Designing a minibinder for ribosomal protein bS6

This site on small ribosomal subunit protein bS6 poses a mixed chemical problem. Its beta strands carry greasy and aromatic side chains among charged ones, so a binder has to cover the former without stranding the latter away from water or a partner.

The target sequence: MAKYEILYIIRPNIEEEAKNALVARFDSILTDNGATVVESKDWEKRRLAYEIQDFREGLYHVVNVEANDATALNEFDRLSKINGDILRHMIVKLDA

The starting minibinder, 94 residues long: GEEEEESEALRRAIASSPLIDAFFATVTQLKEVKRELREAKEGGGGSKKERKRLKKRLKKLKKKLKKLKRKLKAAGMDVVRVDADDDDFDLEDQ

The two are predicted to dock like this:
């Protein structure tokens, strides 16, 4: 079992309820594909060092995940890339 | 407690926030330069000098992304997936 951290940026003009649904959906993508979501938290609205799609800020969200293989990570990565509300993401493997 | 567990995730992100911000910015700039370079080639409207400038910038951004990836890994955050083309992500693997 390995530990991961996922950071992703949500478009800043999303409605709060839609943002909550988006976060819940992507947490479920992880759990439905065999991972454990240890923590999923809003970090903050941050100014982007370089604008994305004409947005100069974004809503940052952080997820801590435990998984035995890459299945959940690959599905998160795939779906994040095609979701219009997620501006950017990264998945990092943690030393543990 | 649970407050300690919640702060662990944010604590790591906060501690590495300059690197995270630079990484996302570099990825975004890389995607923009690649798009501009494709348009210059396909449209035929880009000058030879402009295409050379874009290729040089692309090379610099790839080097910067590689350095940021190493710095994040040294901080305990080994980037294994990112919203970028795979060839940009695995530059050192050739």
């Amino acid at each position: 079992m390995a530990k991961y951290e996922i950071l992703y940026i949500i478009r800043p003009n999303i409605e709060e309820e839609a943002k909550n649904a988006l976060v819940a959906r992507f947490d479920s993508i992880l759990t439905d594909n065999g991972a454990t979501v240890v923590e999923s938290k809003d970090w903050e609205k941050r100014r982007l060092a370089y604008e994305i799609q004409d947005f100069r800020e974004g809503l940052y969200h952080v997820v801590n995940v435990e998984a035995n293989d890459a299945t959940a990570l690959n599905e998160f990565d795939r779906l994040s890339k095609i979701n219009g509300d997620i501006l950017r993401h990264m998945i990092v493997k943690l030393d543990a | 407690g649970e407050e300690e567990e919640e702060s662990e995730a944010l604590r790591r992100a906060i501690a590495s926030s300059p690197l995270i911000d630079a990484f996302f910015a570099t990825v975004t700039q890389l995607k923009e330069v690649k798009r501009e370079l494709r348009e210059a080639k396909e449209g035929g409207g880009g000058s030879k000098k402009e295409r050379k400038r874009l290729k040089k910038r692309l090379k610099k951004l790839k080097k910067k992304l590689k350095k940021l990836k190493r710095k994040l890994k040294a901080a305990g955050m080994d980037v294994v997936r990112v919203d970028a083309d795979d060839d940009d992500f695995d530059l050192e693997d050739q």

All structures and binding effects here are computed predictions, and none has been measured. Each mutant is made from the best design so far, the incumbent, and compared with it. Residues belong to the binder unless marked as the target's.

1. Assume Val82, a strand residue that only grazes target Asp77, Lys81, His89 and Met90, is changed to Ser. Is binding predicted to drop? Result: No, it is predicted to rise, and this mutant becomes the incumbent. Ser82 rests against target Met90, while Asp83 trades its salt bridge with target Arg88 for hydrogen bonds to target His89. The smaller side chain may let this stretch settle more closely.

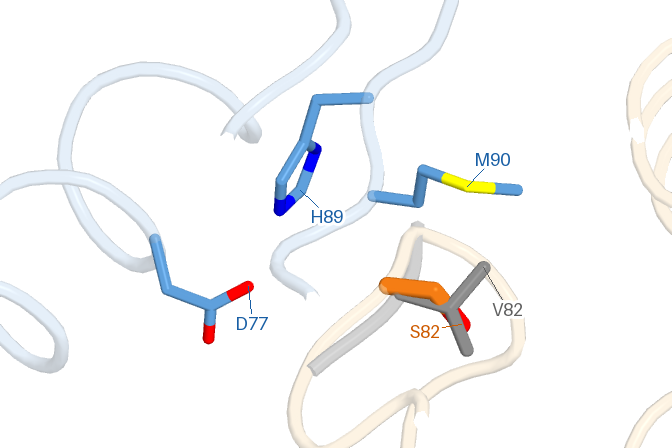
Val82 to Ser, with the old side chain gray, the new one orange, and target Asp77, His89 and Met90 blue. Throughout, dashed lines are the polar contacts of just the one model drawn; the text follows the consensus of the predictions, so the two can differ.

2. Met77, on the strand, lies against target Val92. Up, down or flat: binding after Met77 to Phe? Result: Down, by prediction. Phe keeps that contact, so the contacts offer little explanation, though a rigid ring may fit less comfortably than flexible Met.

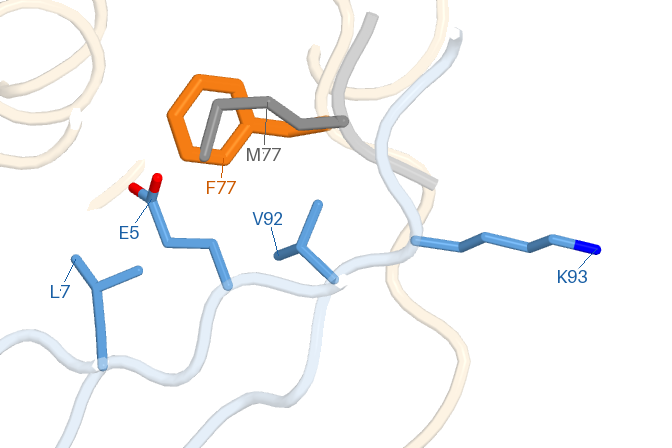
Met77 to Phe near target Glu5, Leu7, Val92 and Lys93.

3. Loop residue Ser7 brushes target Glu39. Briefly, what does Ser7 to Ile do to binding? Result: It is predicted to impair it. Ile finds no steady partner, and the binder's first helix loses contacts with target Trp43, Tyr60 and Ala49. A small polar residue may suit this charged edge better.

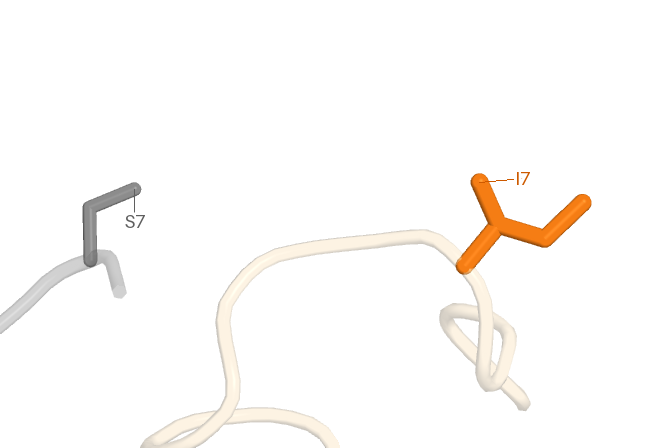
Ser7 to Ile, with the old binder laid onto the new pose.

4. Glu5 has no steady partner, Leu10 touches target Lys41, Trp43 and Val62, Lys31 meets target Arg88, and Arg81 hydrogen-bonds to target Asn74. Does combining Glu5 to Asn, Leu10 to Tyr, Lys31 to Trp and Arg81 to Phe outperform the incumbent? Result: No, it is predicted to underperform. On the helix, Tyr10 keeps only target Trp43 and Trp31 loses contact. On the strand, Phe81 reaches target Leu73 but forfeits the side-chain hydrogen bond. Any of these losses could contribute.

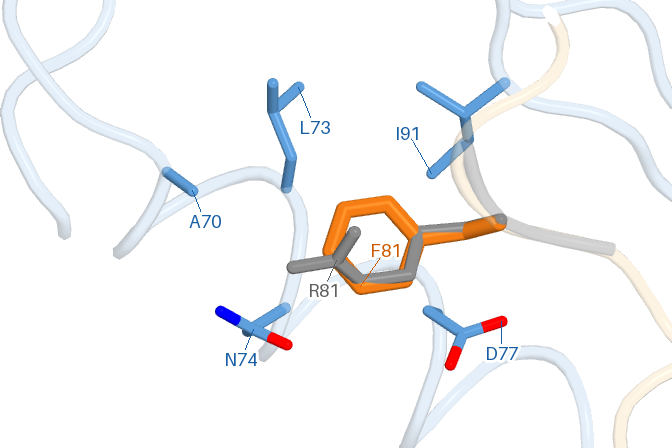
Arg81 to Phe among target Leu73, Asn74, Asp77 and Ile91.

5. On the helix, Asp21 forms a salt bridge with target Arg46, Val27 grazes target Arg88, and Glu32 hydrogen-bonds to target Tyr50. Strand residue Val80 pairs with target Ile91. Given Asp21 to Tyr, Val27 to Trp, Glu32 to Trp and Val80 to Met, is binding predicted to drop? Result: Yes, steeply. Both polar side-chain links vanish and the binder shifts, with Tyr21 meeting target Trp43 as Leu10, Ala13 and Ile14 leave it. The added bulk probably does not fit the original arrangement.

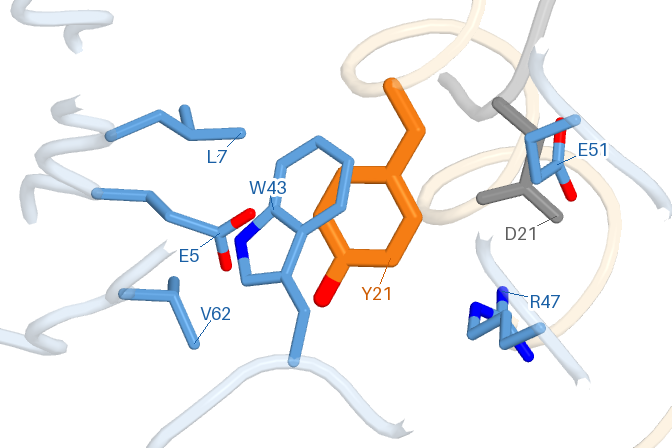
Asp21 to Tyr near target Leu7, Trp43 and Glu51, with the old binder laid onto the new pose.

6. Arg81 hydrogen-bonds to target Asn74 and leans on target Asp77 and Ile91. Is binding up, down or flat after Arg81 to Lys? Result: Predicted flat, so the incumbent stays. Lys, also long and positive, reproduces those contacts, which likely explains the tie.

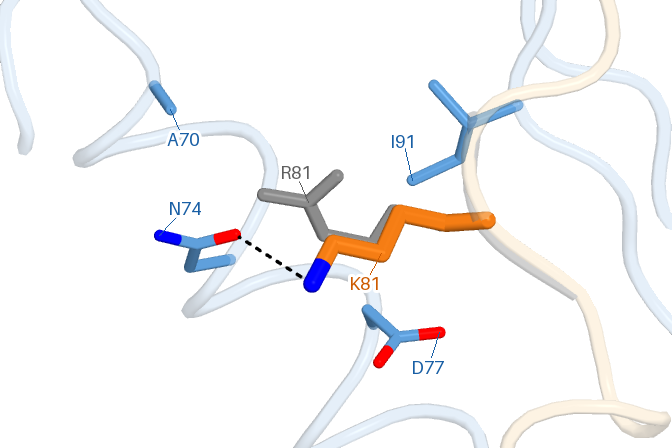
Arg81 to Lys beside target Asn74, Asp77 and Ile91.

7. Along the helix, Ala9 touches target Glu39, Thr28 meets target Tyr50, Ile52 and Arg88, and Lys31 lies against that same arginine. Strand residue Asp78 pairs with target Lys93. What do Ala9 to Ser, Thr28 to Ser, Lys31 to Leu and Asp78 to Glu do to binding? Result: They improve predicted binding, and all four carry forward. Ser9 hydrogen-bonds to target Glu5, Glu39 and Asn64, Ser28 keeps a hydrogen bond to target Arg88, and Glu78 keeps the backbone pairing. Leu31 hardly reaches the arginine. The new bonds may help, as may removing a positive charge near another, but no mutation is tested alone.

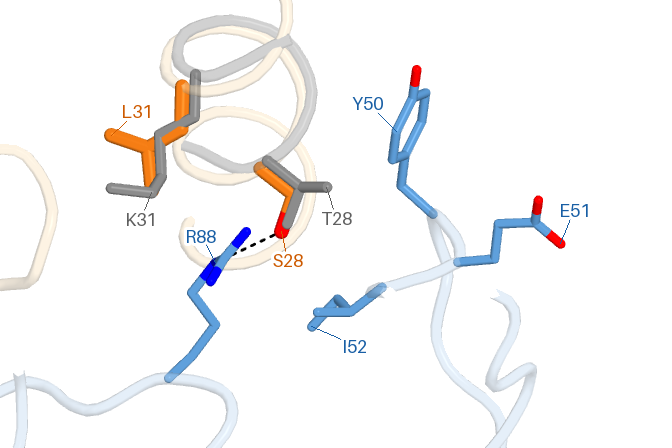
Thr28 to Ser and Lys31 to Leu near target Tyr50, Ile52 and Arg88.

8. Loop residue Asp83 touches target Arg88 and hydrogen-bonds to target His89. Does the Asp83 to Ser mutant outperform the incumbent? Result: No, predicted binding is on par, and Asp stays. Ser keeps both partners and adds a backbone hydrogen bond, suggesting that the negative charge is dispensable.

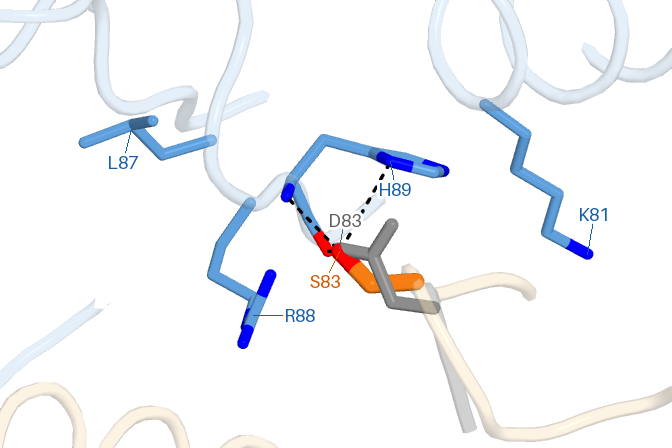
Asp83 to Ser beside target Arg88 and His89.

9. Ser7 now hydrogen-bonds to target Glu39, and Ser9 to target Glu5, Glu39 and Asn64. Ser82 contacts target Lys81 and Met90, while Asp87 has no steady partner. Assume Ser7 to Arg, Ser9 to Asn, Ser82 to Tyr and Asp87 to Met. Is binding predicted to drop? Result: Yes. Tyr82 preserves its contacts, but Arg7 and Asn9 disengage, and Arg12 loses its salt bridge to target Glu5. The unravelling of this polar cluster is a plausible cause.

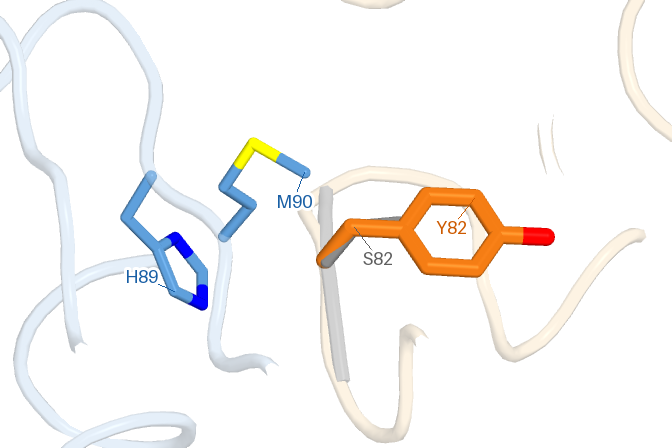
Ser82 to Tyr beside target His89 and Met90.

10. Helix residue Asp21 pairs its charge with target Arg46. Up, down or flat after Asp21 to Trp alone? Result: Predicted binding is far down. Trp lodges against target Leu48, Ile52, Phe55 and Tyr60, the binder moves, and Ser9 and Arg12 lose polar links. The new greasy contacts apparently cannot repay a lost salt bridge and a disturbed fit.

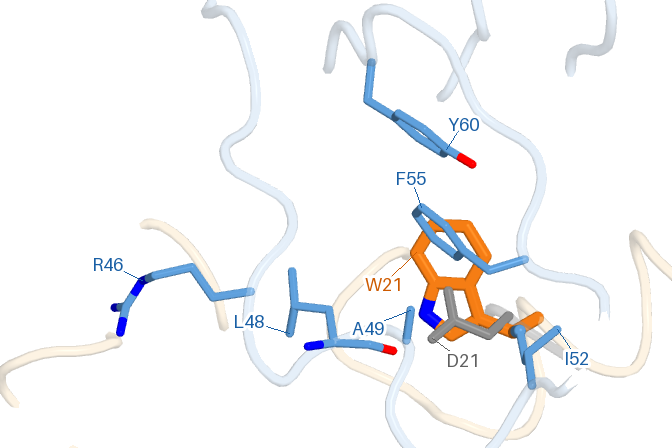
Asp21 to Trp among target Arg46, Leu48, Ile52, Phe55 and Tyr60.

11. Phe24 nestles among target Leu7, Ile9, Tyr60, Arg88, His89 and Met90. Arg12 bridges to target Glu5, Gln29 touches target Tyr50, and Glu78 pairs with target Lys93. How do Arg12 to Val, Phe24 to Tyr, Gln29 to Ile and Glu78 to Arg affect binding? Result: They are predicted to impair it severely. Ile29 and Tyr24 keep their neighbors, the latter adding a hydrogen bond to the backbone of target Leu7. But Val12 loses the salt bridge and Arg78 puts like charge beside target Lys93, so electrostatics may be partly responsible.

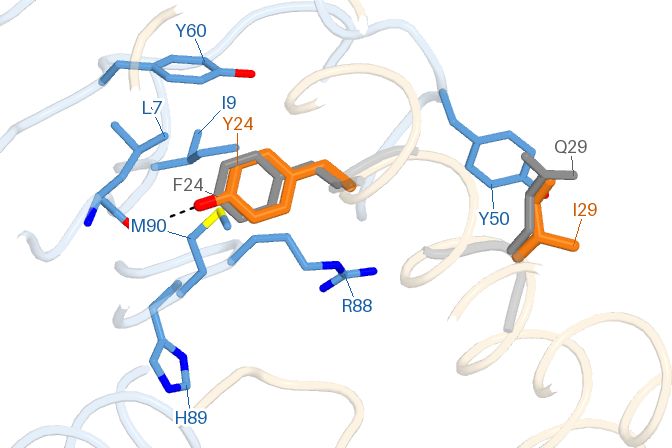
Phe24 to Tyr and Gln29 to Ile with target Leu7, Ile9, Tyr50, Tyr60 and Met90.

12. Phe24 fills that largely hydrophobic patch, Met77 touches target Val92, Asp85 sits near the like charge of target Asp77, and Asp87 is unengaged. Does a mutant with Phe24 to Thr, Met77 to Ser, Asp85 to Lys and Asp87 to Glu beat the incumbent? Result: No, it is predicted to bind less well. Ser77 keeps its contact and the like-charge pairing disappears, but Thr24 only skims target Ile9 and Met90. Losing the ring is the likeliest cost.

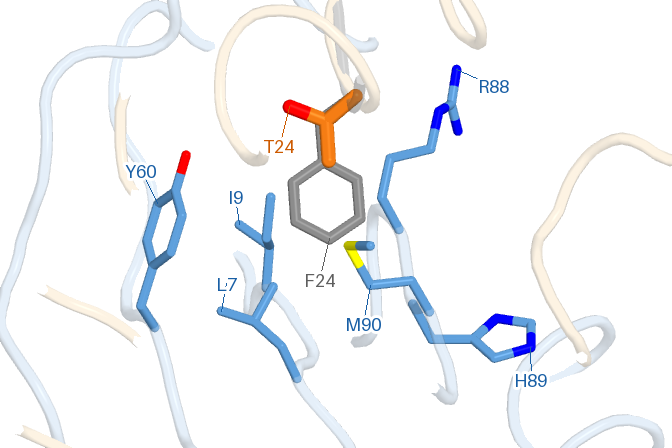
Phe24 to Thr facing target Leu7, Ile9, Tyr60 and Met90.

13. Ser7 bonds to target Glu39, Ile20 touches target Leu7, Val27 grazes target Arg88, and Val79 meets target Val92. With Ser7 to Ala, Ile20 to Leu, Val27 to Met and Val79 to Ile, is binding predicted to drop? Result: Yes, sharply. Leu20 and Ile79 reach target Met90, and Met27 leans on target Arg88. However, Ala7 disengages, and nearby residues lose links to target Glu5, Glu39 and Trp43. Together, these mild-looking mutations seem to loosen the start of the helix.

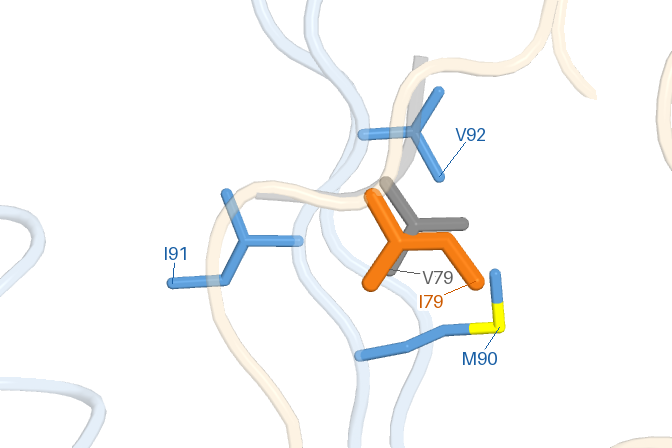
Val79 to Ile beside target Met90, Ile91 and Val92.

14. Arg81 offers its side-chain hydrogen bond to target Asn74. Is binding up, down or flat after Arg81 to Tyr? Result: Flat in the prediction, so Arg stays. Tyr loses that bond, gains contact with target Leu73 and keeps the backbone pairing with target Ile91. Since Lys also ties, the backbone may matter more here than the charge.

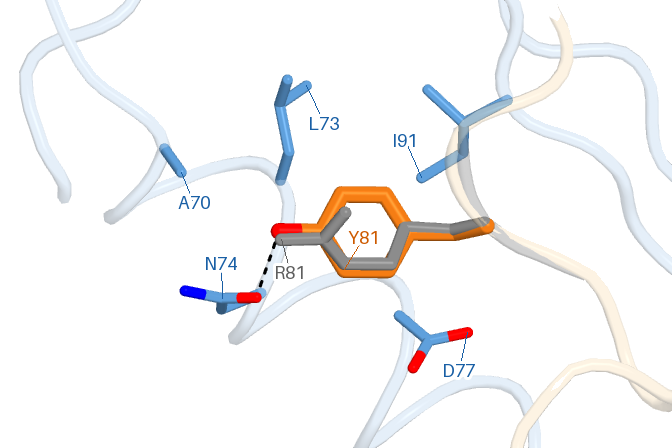
Arg81 to Tyr among target Leu73, Asn74, Asp77 and Ile91.

15. Glu8, at the start of the helix, just brushes target Glu39. What does Glu8 to Pro do to binding? Result: It has no clear predicted effect and is not kept. Pro stays equally peripheral, though Ser9 loses its bond to target Glu5. Helices often tolerate proline in their first turn, which may apply here.

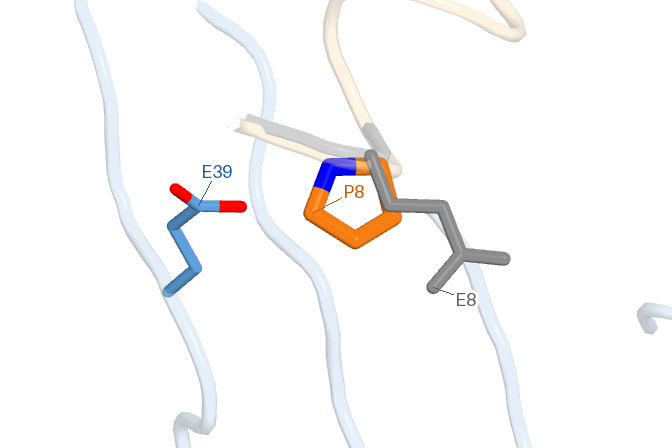
Glu8 to Pro near target Glu39.

16. Ser9 bonds to target Glu5, Glu39 and Asn64, Ser17 touches target Trp43, Ser28 bonds to target Arg88, and Glu78 pairs with target Lys93. Do Ser9 to Ala, Ser17 to Ala, Ser28 to Thr and Glu78 to Asp outperform the incumbent? Result: No, predicted binding is on par, and none is kept. Ala9 loses the hydrogen bonds, while Thr28 regains target Ile52. Three mutations from mutant 7 are undone without evident cost, hinting that Leu31 matters, although Ala17 or offsetting effects cloud that inference.

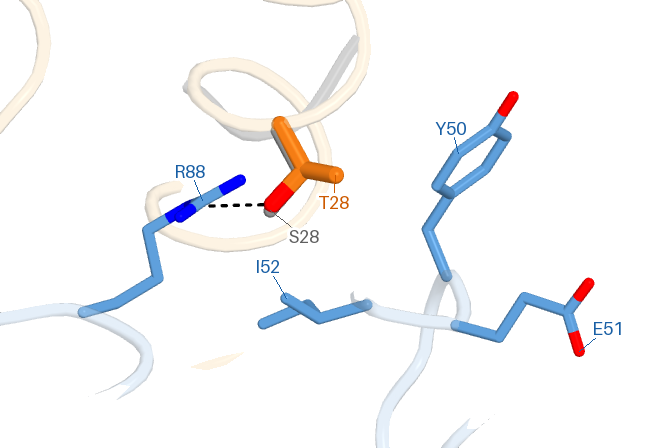
Ser28 to Thr near target Tyr50, Ile52 and Arg88.

17. Asp21 bridges to target Arg46, Ser28 bonds to target Arg88, Leu31 grazes the latter, and Asp83 bonds to target His89. Assume Asp21 to Tyr, Ser28 to Val, Leu31 to Gln and Asp83 to Glu. Is binding predicted to drop? Result: Yes, by a wide margin. Tyr21 lies against target Trp43 and Leu48, Val28 and Glu83 lack the old hydrogen bonds, and the binder shifts. Such movement accompanies every aromatic tried at position 21, making that mutation the main suspect.

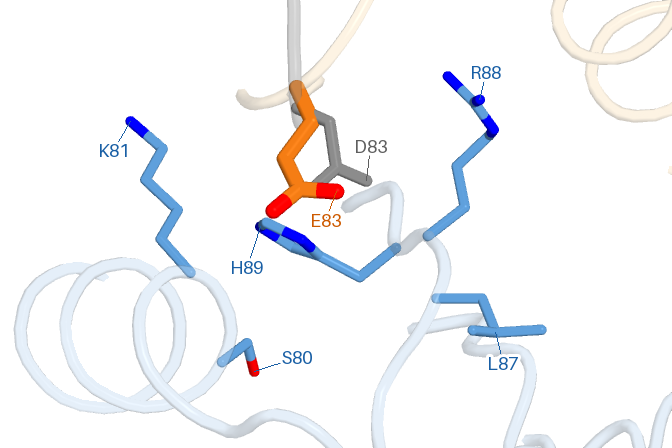
Asp83 to Glu near target Lys81, Arg88 and His89.

18. Helix residue Ala25 rests on target Ala49. Up, down or flat after Ala25 to Ser? Result: Predicted flat, and Ala stays. Ser only skims target Ala49 and Tyr50, and Glu32 loses its hydrogen bond to that tyrosine, suggesting that these contacts contribute little.

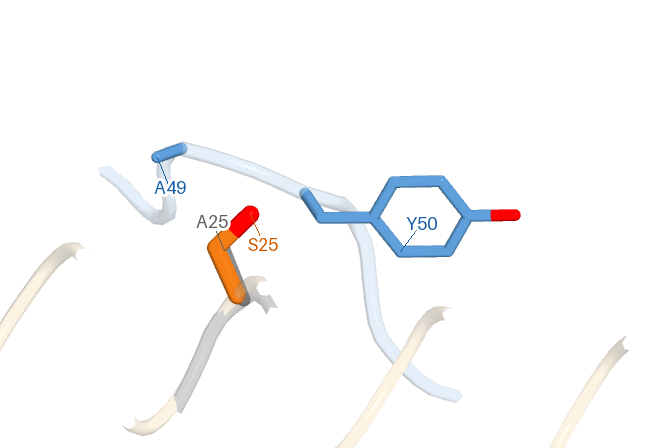
Ala25 to Ser beside target Ala49 and Tyr50.

19. Strand residue Val80 sits against target Tyr4 and Ile91. Briefly, what does Val80 to Gly do to binding? Result: It is predicted to impair it. The backbone hydrogen bond to target Ile91 survives, but the side-chain packing is gone. Glycine's flexibility probably also weakens the strand.

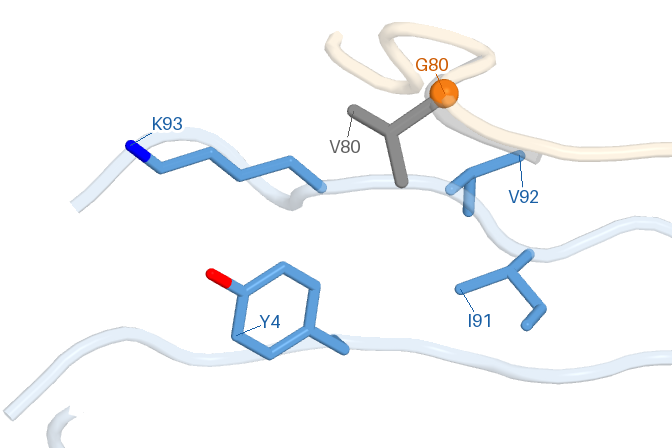
Val80 to Gly near target Tyr4 and Ile91.

The best design overall is mutant 7, predicted to bind far better than the start. It carries Ala9 to Ser, Thr28 to Ser, Lys31 to Leu, Asp78 to Glu and Val82 to Ser.

Its sequence: GEEEEESESLRRAIASSPLIDAFFATVSQLLEVKRELREAKEGGGGSKKERKRLKKRLKKLKKKLKKLKRKLKAAGMEVVRSDADDDDFDLEDQ

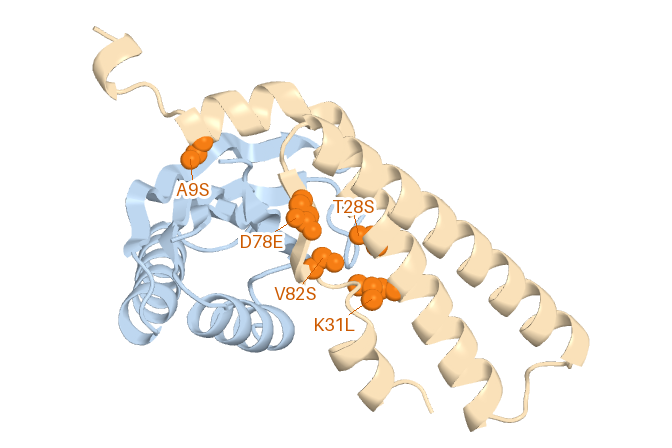
The final complex, with the target pale blue, the binder pale orange, and side chains that differ from the start as orange spheres.

The predictions favor a helix laid across the target's sheet and a strand paired along its edge. On the helix, that means Asp21 opposite target Arg46, Phe24 in the patch around target Ile9 and Met90, and aliphatic Leu10, Ala13 and Ile14 over target Trp43. They also favor a small polar Ser7 and a positive Arg12 beside target Glu39 and Glu5, although the case for Arg12, like that for Phe24, rests on combined mutations.

On the strand, they favor backbone pairing with target Ile91 and Lys93, flexible Met at 77, a hydrophobic side chain at 80 and small Ser at 82. Position 81 accepts Arg, Lys or Tyr, and 83 accepts Asp or Ser. They argue against aromatics at 21, Phe at 77 and Gly at 80 and, more tentatively, against positive charge beside target Arg88 or Lys93.